The target is a bacterial DUF4399 domain-containing protein.

Target sequence: MAACSGEPAARAVILQPADGDTLGTEVRVVLGAEGVEVVAADGQRVAGRGHHHLFIDTDPTPPGAPIPAGVPGIVHLGTGVGEWTASGLAPGEHRIIAVLAYGDHTPMEGVATDTVRVVVR

Starting antibody Fv, numbered sequentially along each chain: VH: EVQLVESGAEVKKPGSSVKVSCKASGGSFSYYLYSWVRQAPGQGLEWMGGIIPVTGLTNYAQKFQGRVTITADRSTSTVYMELSGLRSEDTAVYYCARLGFGESDDDEDLWGRGTLVTVSS VL: QSVLTQPPSASGTPGQRVTISCSGSSSNIGRYDVYWYQQLPGTAPKLLIYRNNNRPSGVPDRFSGSKSGTSASLAISGLRSEDEADYYCATWDKSTPTVVFGGGTKLTVL

Here is the predicted structure of the unmutated complex.
Amino acid sequence: MAACSGEPAARAVILQPADGDTLGTEVRVVLGAEGVEVVAADGQRVAGRGHHHLFIDTDPTPPGAPIPAGVPGIVHLGTGVGEWTASGLAPGEHRIIAVLAYGDHTPMEGVATDTVRVVVR
Amino acid sequence: EVQLVESGAEVKKPGSSVKVSCKASGGSFSYYLYSWVRQAPGQGLEWMGGIIPVTGLTNYAQKFQGRVTITADRSTSTVYMELSGLRSEDTAVYYCARLGFGESDDDEDLWGRGTLVTVSS
Amino acid sequence: QSVLTQPPSASGTPGQRVTISCSGSSSNIGRYDVYWYQQLPGTAPKLLIYRNNNRPSGVPDRFSGSKSGTSASLAISGLRSEDEADYYCATWDKSTPTVVFGGGTKLTVL
Repeated sequence: MAACSGEPAARAVILQPADGDTLGTEVRVVLGAEGVEVVAADGQRVAGRGHHHLFIDTDPTPPGAPIPAGVPGIVHLGTGVGEWTASGLAPGEHRIIAVLAYGDHTPMEGVATDTVRVVVR
Repeated sequence: EVQLVESGAEVKKPGSSVKVSCKASGGSFSYYLYSWVRQAPGQGLEWMGGIIPVTGLTNYAQKFQGRVTITADRSTSTVYMELSGLRSEDTAVYYCARLGFGESDDDEDLWGRGTLVTVSS
Repeated sequence: QSVLTQPPSASGTPGQRVTISCSGSSSNIGRYDVYWYQQLPGTAPKLLIYRNNNRPSGVPDRFSGSKSGTSASLAISGLRSEDEADYYCATWDKSTPTVVFGGGTKLTVL
């Protein structure tokens, strides 16, 4: 059985915060993408094009279903922006997962997610 | 521009059922949480339940368990609320709402103008 | 009986500052952002404050929100007669899991 040979060609990236950071009550999240062009959501599934979502203290939507809106902990960045400031997080540990999705808000298959854990004081 | 339009006012007898519709127009329908909120005369707002149309997942407030059924028709972008076993205490304005408790870089919060259901003998 | 407790009424005179409290628990306000709604007589509720302390476009800056621990507060400075309305707090509750509203506060401008 061959060992995993490296990172996926395409992935979501959390540029800030760094894993293990201790932060104040406003947490600025800065996002990037590798192998994916970040565009505004347009309702379409186009290979290699997507937009950012964040899952804060909740598990990501599996591929094959649209990411729900109006649900606590799920952030839609449908205009194609690459940053978001979370406020009002309780003190303690928080998990932030970045997911790229097609224009129809379905997670992109074959595109890796990124995860950080931070401490809010 | 997104609008929520409820069906018209109804007068019902005790013991019967009512089914109110809410049509969403403009924009995406399937992945938002849609809620039903009622308000009896002179009383506060009461969340009854909600649905995410793409998954069909529903939540109901415990007070309404067993009497309320919320459904969605994705082909017509319509959410329904059916309340059975009507009593005079069910006389209220019934609102359809898309509550923006998730986070988004889009405008989130929408309310219909409400539908009066009167239960009288 | 509401999961979120608000005073049933509040009052003030024009120009004063009034606060409306919203008390919850660790399963709701202690975990999730708080939203405030204004309801003028005969109308649907209108979002006034979102995510604890943010105002939608068109809401005057004399309205402000805050949250500490398991409690939230709405403040109205420079009180005006048109502020006479019902005010509701709302949030998610993990234990049910549902949306919960406060019982509402009727604000009277004297």

All structures and binding effects here are predictions, which only experiments could confirm.

## Round 1: heavy 104, light 33

Heavy S104 grazes target H76 and W84, and light D33 grazes target S87 and G88. What follows from heavy S104→E with light D33→F?

Computed binding goes down. The variant has no reliable pose, so we cannot tell which larger side chain is at fault.

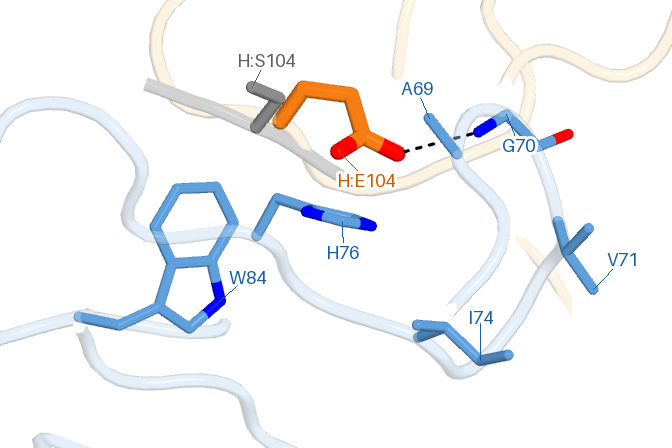
Heavy S104→E near target H76 and W84, with the old side chain gray, the new one orange and target residues blue. In every panel, a dashed line is a polar contact in that particular model; some don't hold up in repeat predictions, and the text doesn't count them.

## Round 2: around target G70

Heavy L33 makes a backbone hydrogen bond with target A69, heavy F101 rests on target P72, and heavy L99 and G102 skim target G70. How do heavy L33→M, L99→I, F101→Y and G102→D fare?

Predicted binding is greatly reduced, and the pose becomes uncertain. Replacing glycine may restrict how CDR-H3 bends, though no swap is tested alone.

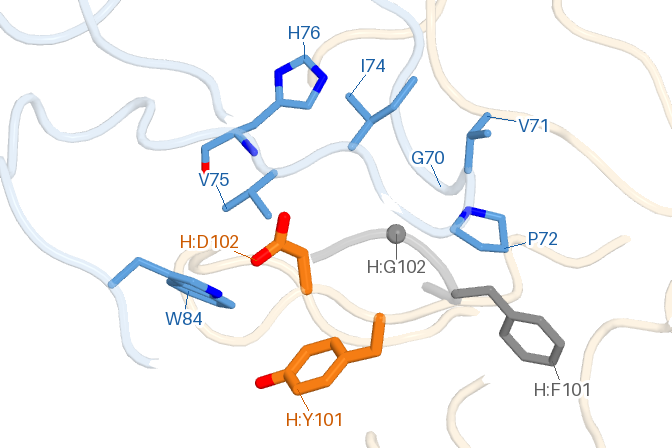
Heavy G102→D and F101→Y, overlaid on the earlier pose beside target G70, V71 and P72.

## Round 3: heavy 101 and 105

Heavy D105 hydrogen-bonds to target H76, G78 and T79 and packs against L77. What if heavy D105→S accompanies F101→Y, the ring on target P72?

Computed binding goes down sharply, with no dependable pose. Serine may be too short to replace aspartate's bonds, but the tyrosine also appeared in the last round and remains a suspect.

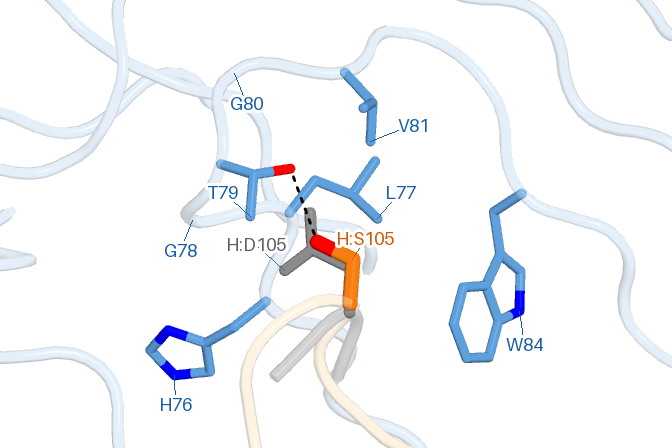
Heavy D105→S beside target H76, G78 and T79.

## Round 4: all three heavy loops

Heavy Y32 and L33 meet target A69, heavy I52 meets target P68, and heavy F101 meets target P72. What do heavy Y32→G, L33→Y, I52→V and F101→R do?

Predicted binding is much reduced, and the pose is unresolved. Trimming two side chains and adding charge beside a proline plausibly sacrifices nonpolar packing.

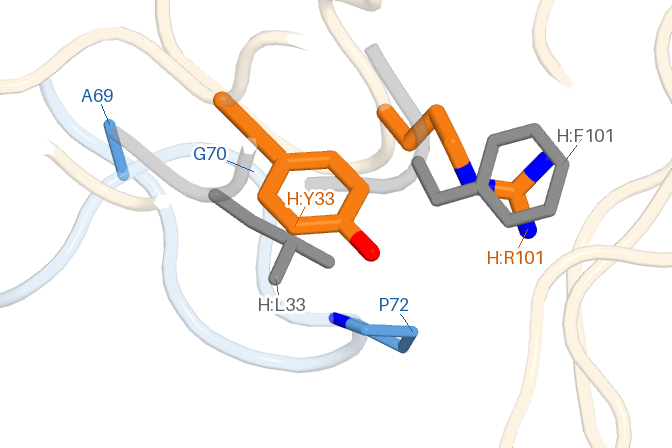
Heavy F101→R and L33→Y near target A69, G70 and P72.

## Round 5: heavy 33

Heavy L33 holds target A69 through its backbone. What does L33→Y do alone?

Predicted binding is essentially unchanged, so the starting design remains the current lead. Tyrosine keeps that bond and adds packing on target G70. This swap alone cannot explain round 4.

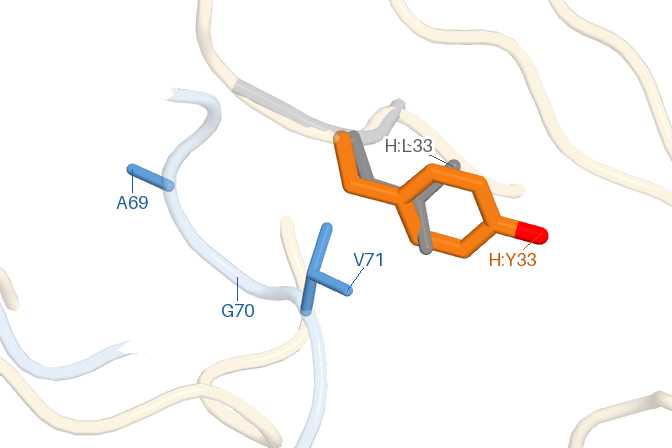
Heavy L33→Y beside target A69, G70 and V71.

## Round 6: heavy 101–103, light 33

Heavy E103 forms backbone bonds with target I74 and H76 and lies against V75 and W84. Its neighbors F101 and G102 sit by target P72, while light D33 brushes target S87. What about heavy F101→Y, G102→D and E103→A with light D33→V?

Computed binding goes down steeply, leaving no trustworthy pose. Alanine could forfeit packing, but the swaps at 101 and 102 also featured in round 2's loss.

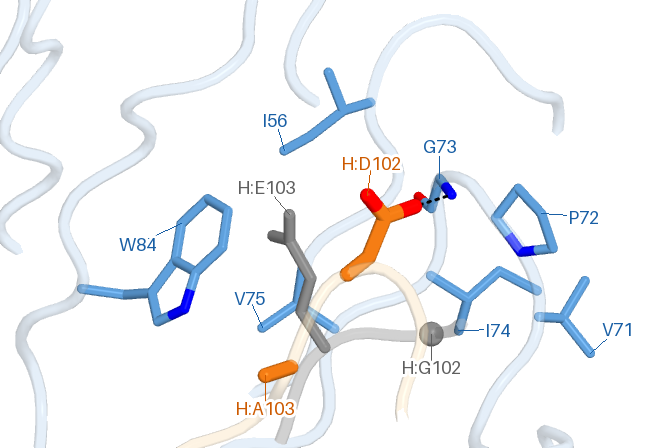
Heavy G102→D and E103→A near target P72, I74, V75 and W84.

## Round 7: heavy 103

Given heavy E103's backbone pairing with target I74 and H76, how does E103→P fare?

Predicted binding is about the same, and the swap is not kept. Proline has no backbone NH and loses the I74 bond, but retains the H76 bond and packs on target I74, V75 and W84. Packing may compensate, and glutamate's charge seems dispensable.

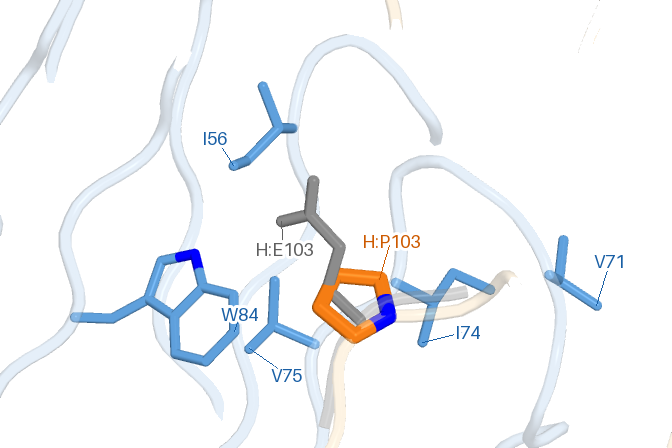
Heavy E103→P against target I74, V75 and W84.

## Round 8: heavy 31, 33, 55 and 100

Heavy Y31 touches target P68, A69, H76 and H105, heavy L33 bonds to target A69, and heavy T55 and G100 make no lasting contact. What comes of heavy Y31→I, L33→Y, T55→Y and G100→E?

Computed binding goes up substantially, and all four swaps enter the current lead. Heavy Y55 packs on target A65 and P68 and hydrogen-bonds to the P66 backbone. Heavy I31 keeps the A69 backbone bond and packs on target P66 and H105, while heavy Y33 and E100 reach target G70. Aromatic rings suit proline-rich surfaces, making Y55 a plausible contributor, though its share is not isolated.

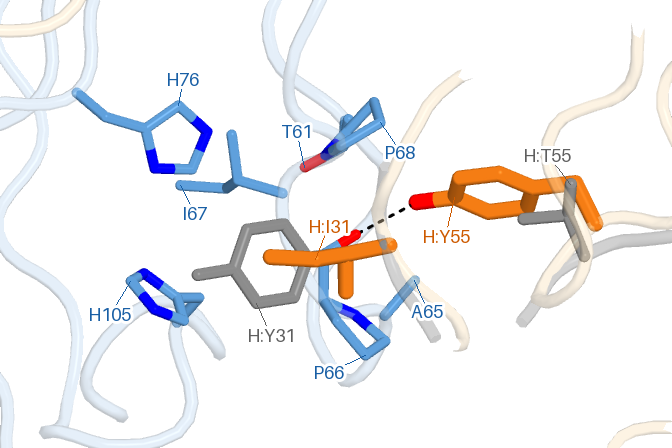
Heavy Y31→I and T55→Y near target A65, P66, P68 and H105.

## Round 9: both chains near target 70–72

Heavy Y33 packs on target G70, heavy G102 now bonds to that residue's backbone, light Y32 rests on target P72, and light G30 grazes target A90. What happens with heavy Y33→L and G102→Y plus light G30→S and Y32→Q?

Predicted binding is reduced. Heavy Y102 packs on G70 without the backbone bond, light Q32 leaves P72, and heavy E103 loses its bonds to target I74 and W84. These losses probably outweigh small gains, such as light D33 bonding to target S87.

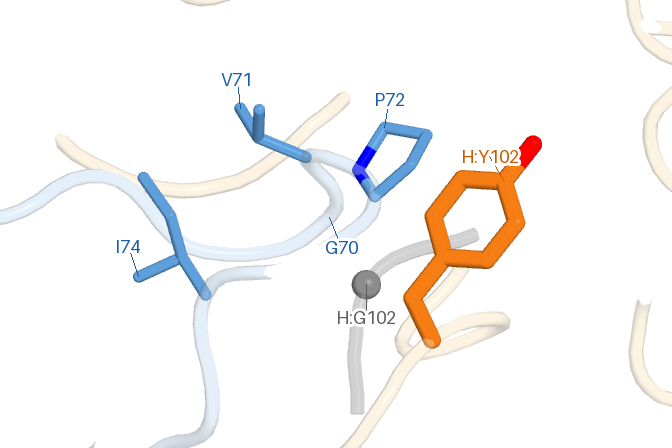
Heavy G102→Y beside target G70, V71 and P72.

## Round 10: heavy 31, 99 and 105, light 51

Heavy I31 bonds to target A69, heavy L99 skims target G70, heavy D105 grips target G78 and T79, and light R51 lies on target W84. What is the effect of heavy I31→P, L99→F and D105→V with light R51→A?

Computed binding goes down a long way, and no pose is convincing. Valine cannot make aspartate's side-chain bonds and alanine lacks arginine's reach, but blame cannot be assigned.

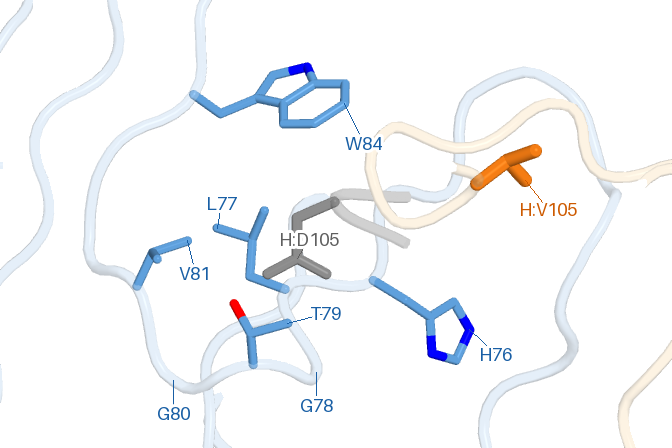
Heavy D105→V, overlaid on the earlier pose near target H76, G78 and T79.

## Round 11: heavy 55 and 102

Heavy Y55 hydrogen-bonds to the backbone of target P66, as heavy G102 does to G70. How do heavy Y55→F and G102→D compare?

Predicted binding is reduced. Phenylalanine keeps the ring packing but lacks the hydroxyl for P66. Aspartate still bonds to G70, yet heavy E103 loses its backbone bond with target H76. Either loss could matter.

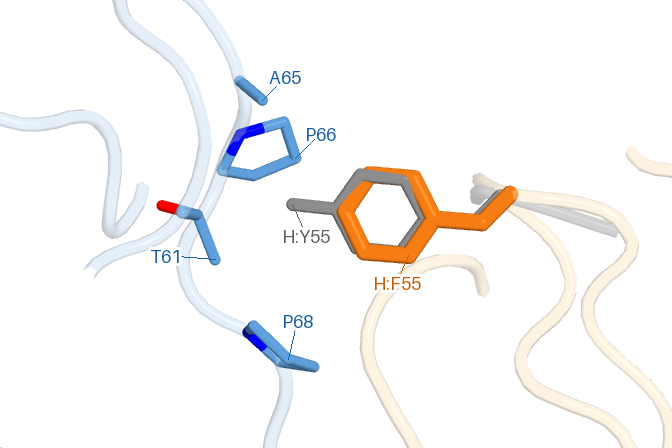
Heavy Y55→F against target A65, P66 and P68.

## Round 12: heavy 33, 99, 102 and 104

Heavy Y33 and G102 bond to target A69 and G70, while heavy L99 grazes target G70 and heavy S104 grazes target H76 and W84. What results from heavy Y33→I, L99→I, G102→W and S104→Y?

Computed binding goes down markedly. Heavy W102 packs across target G70 to P72, and heavy Y104 reaches target L77 and V81. However, the binder loses those A69 and G70 bonds, along with CDR-H3's backbone pairing to target I74 and H76. The added bulk probably displaces the loop.

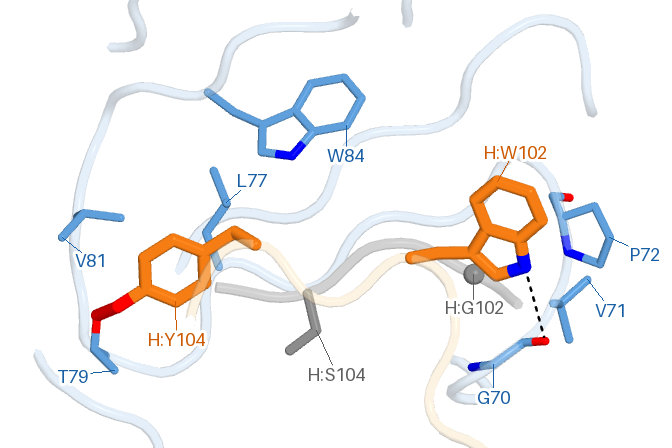
Heavy G102→W and S104→Y near target V71, P72, L77 and V81.

## Round 13: heavy 31 and 101

Heavy I31 packs on target P66 and H105, and heavy F101 now only brushes target G70 to P72. Where do heavy I31→Y and F101→V take us?

Predicted binding is strongly reduced. Tyrosine regains contacts with target P68 and H105, but heavy G102 and E103 lose bonds to target G70, I74 and W84. F101 may support the loop's shape, although the two swaps cannot be separated.

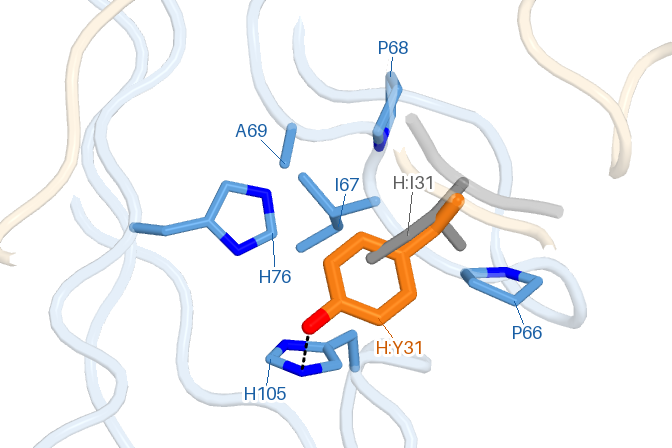
Heavy I31→Y among target P66, P68, A69 and H105.

## Round 14: light 33

Light D33 makes only glancing contact with target S87 and G88. What does D33→N do?

Computed binding goes up, and N33 joins the current lead. The swap removes a negative charge at nearly constant size, but the contacts stay the same and do not explain the gain.

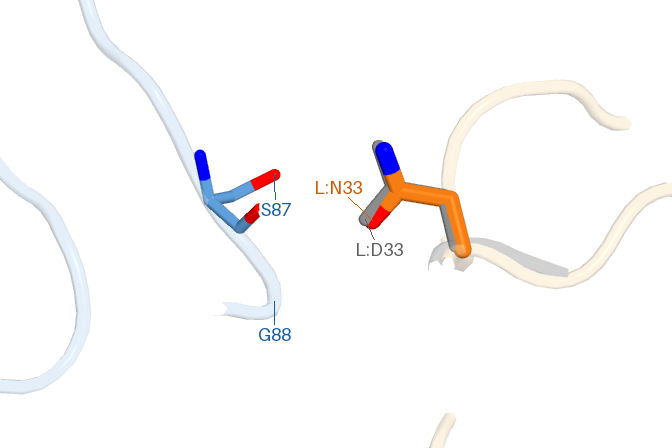
Light D33→N beside target S87 and G88.

## Round 15: heavy 105

Heavy D105 hydrogen-bonds to target H76, G78 and T79 and packs on nearby residues, including W84. How does D105→L fare?

Predicted binding is reduced. Leucine retains only the W84 packing, and light R51 loses its own contact there. This single swap suggests the target loop needs aspartate's hydrogen-bond acceptors, consistent with rounds 3 and 10.

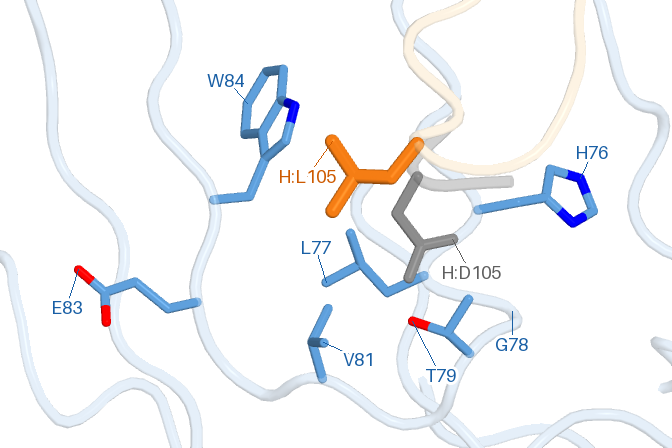
Heavy D105→L near target G78, T79 and W84.

## Round 16: heavy 103, light 97

Heavy E103 pairs with target I74 and H76, packs on V75 and W84, and hydrogen-bonds to W84. Light P97 has no stable target contact. What follows from heavy E103→H with light P97→N?

Predicted binding is improved, and both swaps are kept. Histidine preserves the pairing and packing without the W84 bond, and light N97 stays off the target. Heavy Y33 gains target V71 and light K67 bonds to target G88, while heavy G102 loses its G70 bond. A ring may suit this nonpolar patch, but neither swap is isolated.

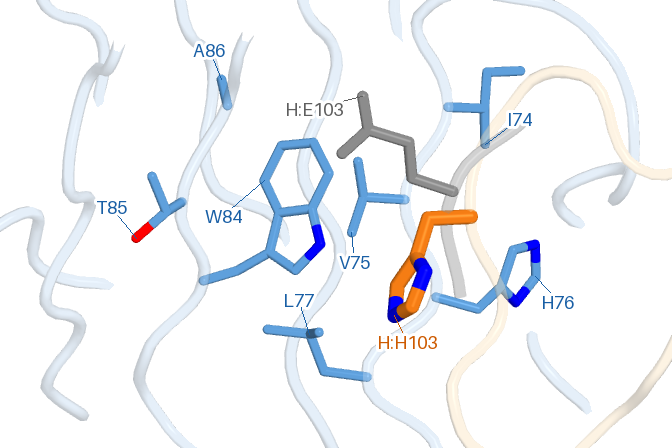
Heavy E103→H against target I74, V75, H76 and W84.

## What this target wants

The best design combines the swaps of rounds 8, 14 and 16, with predicted binding far above the start and a confidently modelled interface.

Final sequence: VH: EVQLVESGAEVKKPGSSVKVSCKASGGSFSIYYYSWVRQAPGQGLEWMGGIIPVYGLTNYAQKFQGRVTITADRSTSTVYMELSGLRSEDTAVYYCARLEFGHSDDDEDLWGRGTLVTVSS VL: QSVLTQPPSASGTPGQRVTISCSGSSSNIGRYNVYWYQQLPGTAPKLLIYRNNNRPSGVPDRFSGSKSGTSASLAISGLRSEDEADYYCATWDKSTNTVVFGGGTKLTVL

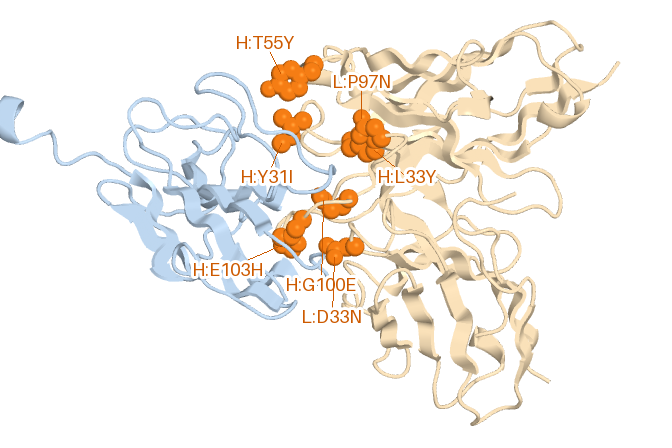
The final complex, with the target pale blue, the binder pale orange and changed side chains as orange spheres.

The predictions favor covering the target's proline-rich loop with nonpolar and aromatic side chains: heavy I31, I52, V54 and Y55 around P66 and P68, and heavy F101 with light Y32 and W92 on P72. They also favor hydrogen bonds to the target's backbone, from heavy 31 and 33 to A69, heavy Y55 to P66, and heavy 103 to I74 and H76.

Heavy 103 accepts varied side chains that pack on target V75 and W84. Heavy 105 does best as aspartate facing target G78 and T79, and light 33 prefers asparagine to aspartate.

Avoid a nonpolar residue at heavy 105. Be wary of replacing heavy F101 or G102: every variant that did so lowered predicted binding, though always alongside other swaps. Above all, avoid extra bulk that costs backbone pairing.